# Reading a minibinder's interface with a DUF5655 protein, swap by swap

The target was a bacterial DUF5655 domain-containing protein: MVETQITIDSHFQGKGENVKVIYDRLLSSLRAFGHVHEAPKKGSIHLDHKSGFAGVYLRKNHILLHFRTEYAIDSSRIQKQQQLSARRFKHTVRLDGTSQIDSELLSWLKNAYLLAS

The starting design was an 81-residue minibinder: QEPDPEEDFERAYREFERRLRERAGGFGEDAVRILLDVVREYGHFYNRQEAYDDLRRRGLSQELIDIYKQEFKLFLELYNQ

Here is the predicted structure of the unmutated complex.
């Protein structure tokens, strides 16, 4: 029996059309920082450049975005925050539309991107 | 219901800790704690090489680093996000 391979495209099966729009916009914006490799996993898409800097979790009508920074972010946009070590904090942000991919979010993701280099 | 990656990580972490204490407990609690701290810092996004480099910087023996590498493979199978 041939099993379906895990691909970027397979993650969007069963998701609302807006989810792909958000993801594509996010990826395009991040590639302004430099190289970004998409690493599809069983339940998520990891975004890497030298190593993983973010995890993308697709839901039916939104994206949950996980990333680390060297500081705790004080913002109502952070749905969940976990201190991993003295200078590493993991955050979760919900994205419901492309307008939420703004300069503030991208400043946080730039720190995450550079932290993984 | 969609998987909860935080619950999946913690389940994998509990098994990682249990197995580490069996294999590496004889090296002392400080060594085990370092290995546990490293999987928490580097495990969420599969940062393998960064973890190994950090363990070396902390002065852990190659034997302990090899145990970490072996146990991290199982951790990833259980976490698989």
């Amino acid at each position: 029996m041939v099993e379906t391979q895990i691909t970027i495209d397979s993650h969007f099966q069963g998701k609302g059309e807006n989810v792909k729009v958000i993801y594509d916009r996010l990826l395009s914006s991040l590639r302004a920082f430099g190289h970004v490799h998409e690493a599809p996993k069983k339940g998520s898409i990891h975004l890497d450049h030298k190593s993983g800097f973010a995890g993308v979790y697709l839901r039916k009508n939104h994206i949950l975005l996980h990333f680390r920074t060297e500081y705790a972010i004080d913002s109502s946009r952070i749905q969940k925050q976990q201190q991993l070590s003295a200078r590493r904090f993991k955050h979760t942000v919900r994205l419901d539309g492309t307008s939420q991919i703004d300069s503030e979010l991208l400043s946080w993701l730039k720190n995450a991107y550079l932290l993984a280099s | 219901q969609e998987p909860d990656p935080e619950e999946d990580f913690e389940r994998a972490y509990r098994e990682f800790e249990r197995r580490l204490r069996e294999r590496a407990g004889g090296f002392g609690e400080d060594a085990v704690r370092i290995l546990l701290d490293v999987v928490r810092e580097y495990g969420h996004f599969y940062n393998r090489q960064e973890a190994y480099d950090d363990l070396r910087r902390r002065g852990l023996s190659q034997e302990l680093i090899d145990i970490y590498k072996q146990e991290f493979k199982l951790f990833l199978e259980l976490y698989n996000q």

The site lay across the target's strands and neighboring loops. In a binder loop, F45 rested against target residues including G52, A54, H66 and F67, while N47 hydrogen-bonded to target R68 and the G52 backbone. Binder E6 and E41 formed salt bridges with target K90 and R88, respectively.

All structures and binding effects here were computed, not measured. Each candidate was built from, and compared with, the working design, meaning the best one so far.

## Candidate 1

In this binder, N to L at position 47 and N to Y at position 80 sharply reduced predicted binding. No reliable bound structure emerged. Leucine cannot make N47's side-chain hydrogen bonds, though a bulky tyrosine beside target K42 may also have hurt.

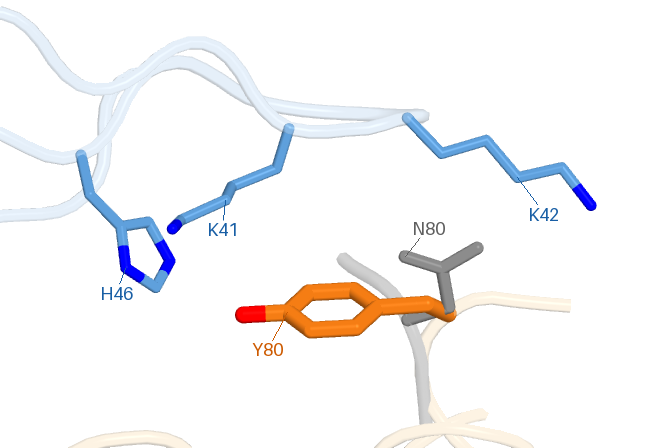
N to Y at position 80, laid onto the earlier design's pose, with the old side chain gray, the new one orange and target K41, K42 and H46 blue. In every panel, a dashed line is a polar contact in that particular model; some don't hold up in repeat predictions, and the text doesn't count them.

## Candidate 2

The prediction for E to D at position 6 and L to R at position 78 was an improvement. The shorter acid kept its salt bridge to target K90 and added one to K80. That may explain the gain, although position 78, with no steady target contact before or after, could have contributed. Both swaps entered the working design.

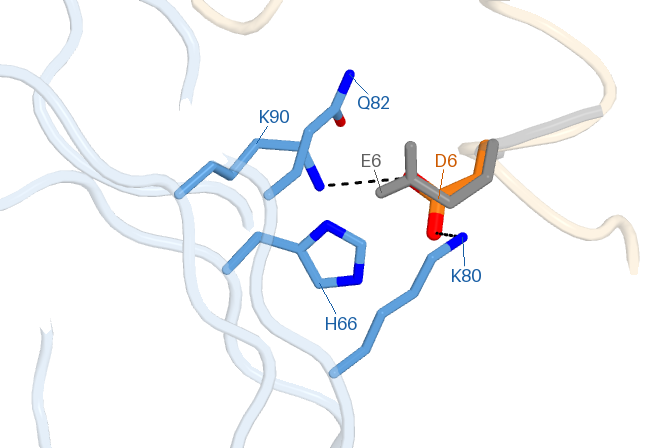
E to D at position 6, with target H66, K80, Q82 and K90.

## Candidate 3

With E to S at position 10 and Y to A at position 42, the binder was predicted to be far inferior. Its placement became uncertain. Binder E10 and Y42 had only grazed target Q82 and R68, respectively, so their contacts explained little.

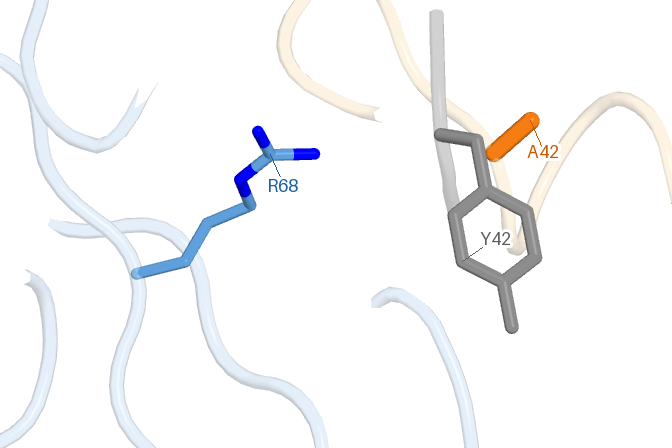
Y to A at position 42, with target R68.

## Candidate 4

Swapping P to V at position 5 and F to W at position 45 greatly weakened modelled binding, leaving no dependable pose. Tryptophan may have been too large for F45's place against the target's strands, but the binder also gave up a proline that had touched target Y57 and H66.

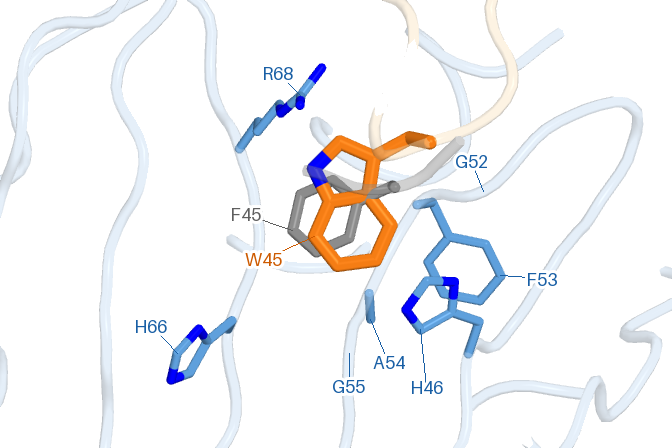
F to W at position 45, with target residues including G52, A54 and H66.

## Candidate 5

For E to Q at position 41 and Q to R at position 81, the computed result was neutral, and neither was kept. Binder Q41 lost the salt bridge to target R88 but still touched it and hydrogen-bonded to S85. Position 81 went from brushing target K42 to a backbone hydrogen bond with it. The salt bridge seemed dispensable, unless new contacts offset its loss.

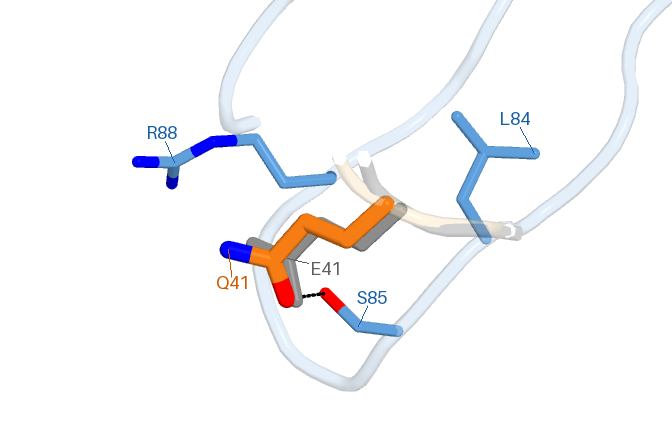
E to Q at position 41, with target L84, S85 and R88.

## Candidate 6

With L to I at position 20 and Q to E at position 62 installed, the binder was predicted to be superior. Neither helical position held a steady target contact before or after, so the contacts offered no explanation. Both swaps were carried forward.

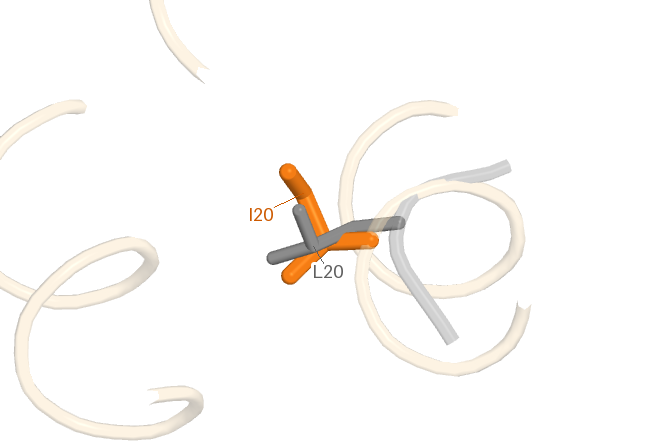
L to I at position 20, with no target residue close enough to draw.

## Candidate 7

Here, N to Y at position 47 and N to T at position 80 cut predicted binding steeply. The complex could not be modelled with confidence. Binder N47 had hydrogen-bonded to target S51, G52 and R68, an arrangement a large ring probably could not reproduce. Replacing N80 beside target K42 may have added to the cost.

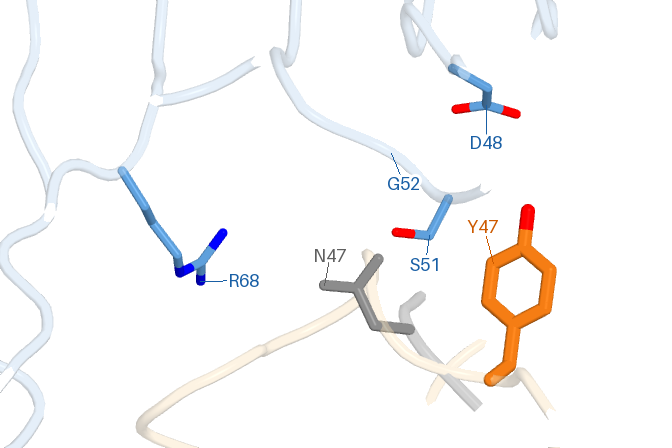
N to Y at position 47, with target D48, S51, G52 and R68.

## Candidate 8

The forecast for R to Y at position 40 and N to H at position 47 was a major setback, with no trustworthy pose. Binder R40 had only skimmed target Q82 and L84, making N47 the likelier loss. Histidine is polar too, but holds its hydrogen-bonding atoms in different places.

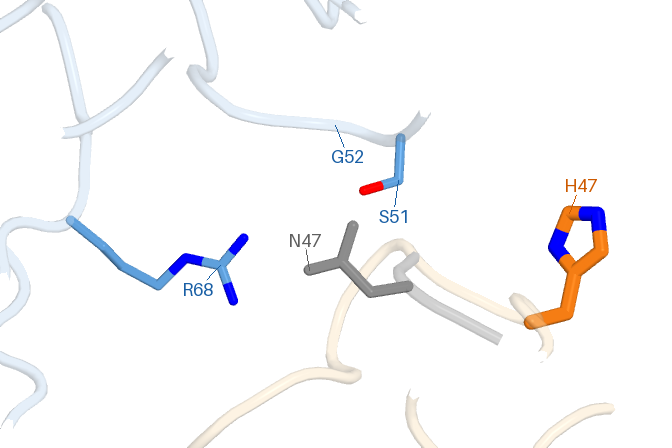
N to H at position 47, laid onto the earlier design's pose, with target S51, G52 and R68.

## Candidate 9

Carrying E to D at position 41 and H to L at position 44, the design was expected to bind far worse. It found no convincing placement. Aspartate may have fallen short of target S85 and R88, while leucine removed a polar ring that had lain against target L84 and K90.

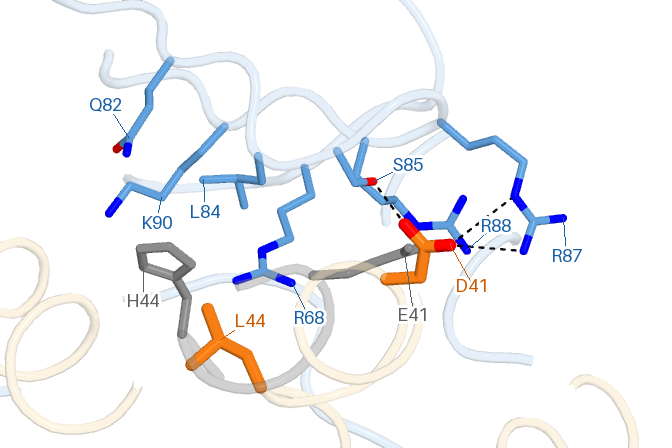
E to D at position 41 and H to L at position 44, with target residues including L84, S85, R88 and K90.

## Candidate 10

In this binder, D to V at position 8 and Y to F at position 68 boosted predicted binding. Neither position steadily touched the target before or after, suggesting an indirect effect. Among shifts elsewhere, binder Y79 gained a hydrogen bond to target Y57, binder F45 traded target G55 for K90, and binder P3 lost its backbone bond to target R59. Both swaps joined the working design.

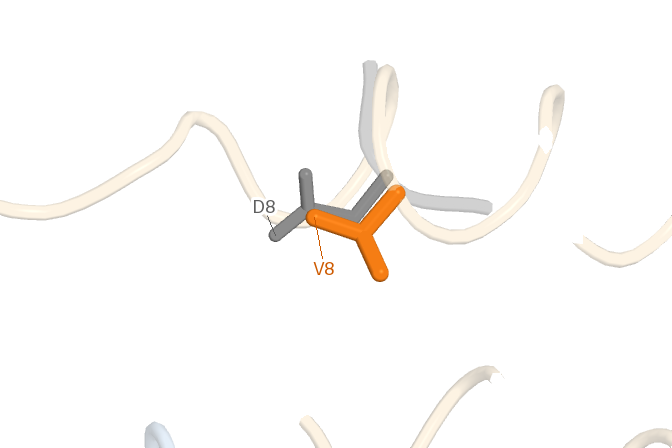
D to V at position 8, with no target residue near enough to show.

## Candidate 11

Taken together, R to A at position 58 and K to A at position 73 were a neutral change in the prediction. Neither the long, charged side chains nor the alanines made lasting target contact. The working design stayed as it was.

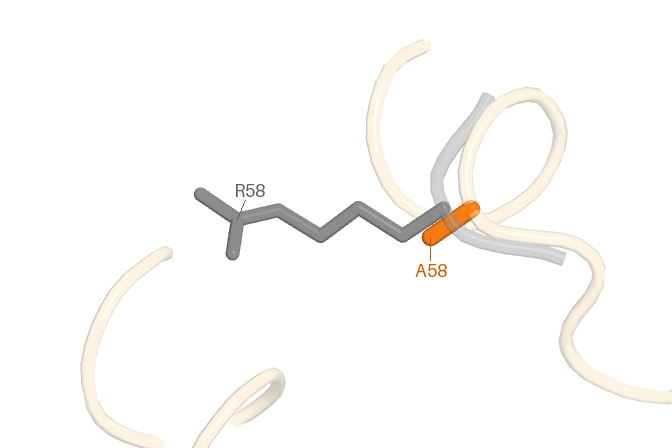
R to A at position 58, with no target residue within drawing range.

## Candidate 12

With D to P at position 6 and F to Y at position 45, the modelled binder was far inferior and lacked a credible pose. Proline cannot form D6's salt bridges to target K80 and K90, and tyrosine's hydroxyl may have fitted poorly against the strands. Either could have been responsible.

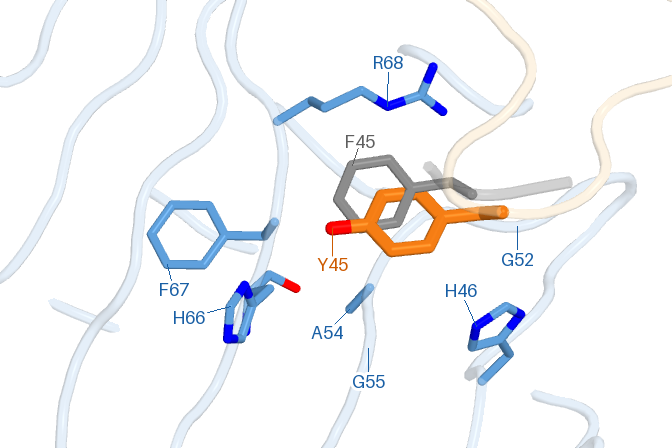
F to Y at position 45, with target residues including A54, H66 and F67.

## Candidate 13

Swapping E to K at position 41 and N to D at position 47 reduced predicted binding. Binder K41 lost the hydrogen bond to target S85 and put a positive charge near R88, a likely repulsion. Binder D47 kept the bond to target S51 and formed a salt bridge with R68, but let go of the G52 backbone.

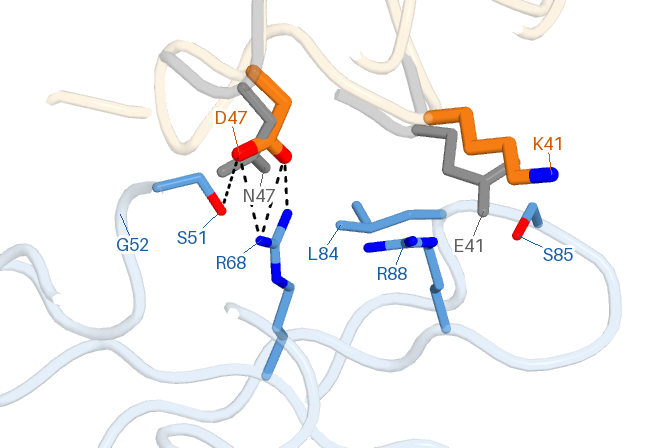
E to K at position 41 and N to D at position 47, with target residues including S51, R68 and R88.

## Candidate 14

The computed outcome for P to R at position 5 and F to L at position 45 was a large setback. Position 5 still touched target Y57. Binder L45 picked up target H46 but lost H66, F67, R68 and K90, suggesting that leucine could not cover the surface the ring had.

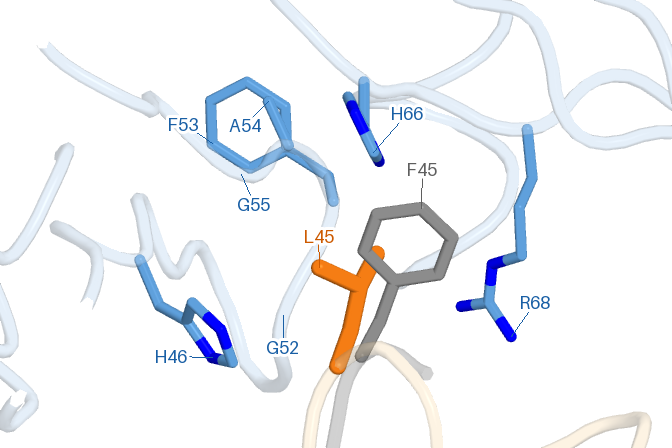
F to L at position 45, with target residues including H46, A54, H66 and R68.

## Candidate 15

With Y to D at position 42 and Y to W at position 79 in place, the binder was predicted to be much weaker. Binder D42 gained a salt bridge to target R68, while position 79 exchanged its hydrogen bond to target Y57 for contact with H46. Binder H44 lost target L84, and binder F45 lost target F53 and H66, which may have outweighed the gains.

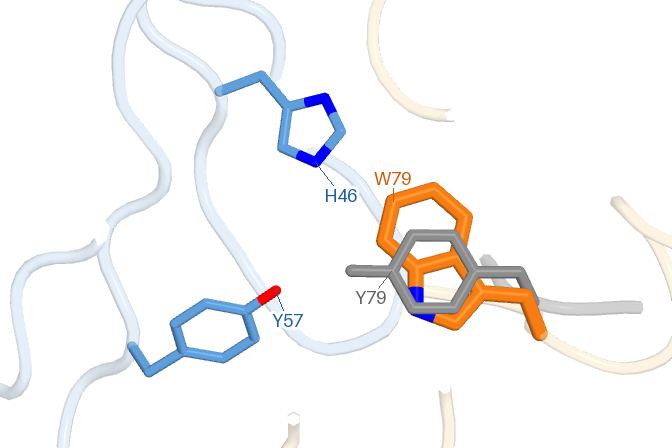
Y to W at position 79, with target H46 and Y57.

## Candidate 16

Here, E to Y at position 2 and N to D at position 80 left predicted binding about the same. Binder Y2 stayed against target R59 and also reached K15. Binder D80 retained contact with target K42, though their backbone-to-backbone hydrogen bond disappeared. Neither swap was kept.

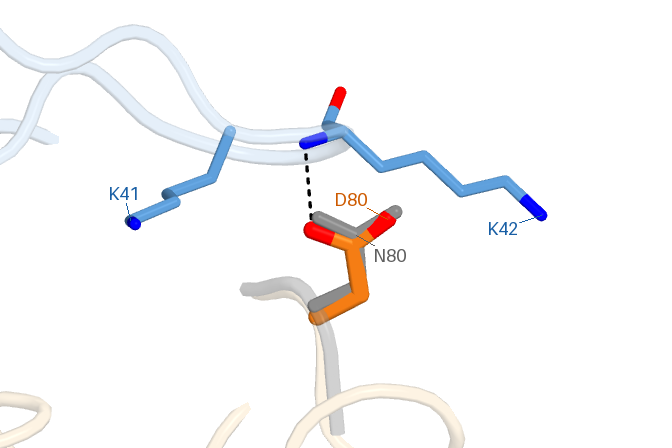
N to D at position 80, with target K41 and K42.

## What this target wants

The best design was candidate 10, which also carried the swaps from candidates 2 and 6 and was predicted to bind far better than the start: QEPDPDEVFERAYREFERRIRERAGGFGEDAVRILLDVVREYGHFYNRQEAYDDLRRRGLSEELIDIFKQEFKLFLERYNQ

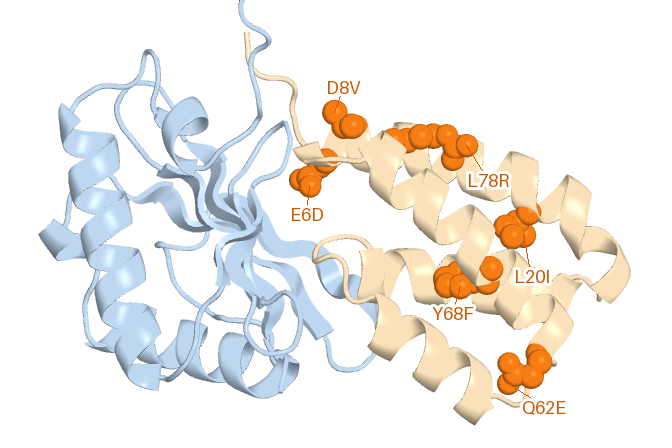
The whole final complex, with the target pale blue, the binder pale orange and side chains that differ from the start as orange spheres.

The predictions favored keeping the binder's central loop intact: phenylalanine at 45 against the target's strands, asparagine at 47 bonding to target S51, G52 and R68, and histidine at 44 beside target L84 and K90. Around that loop, they favored a short acid at 6 for target K80 and K90, glutamate or glutamine at 41 to reach target S85, and tyrosine at 79 for target Y57. Asparagine or aspartate appeared acceptable at binder position 80. Swaps without steady target contact also brought predicted gains.

The predictions argued against resizing binder F45, placing rings or greasy side chains at 47, and putting a shorter or positively charged residue at 41. Because the swaps always came in pairs, each of these single-position preferences remains an inference.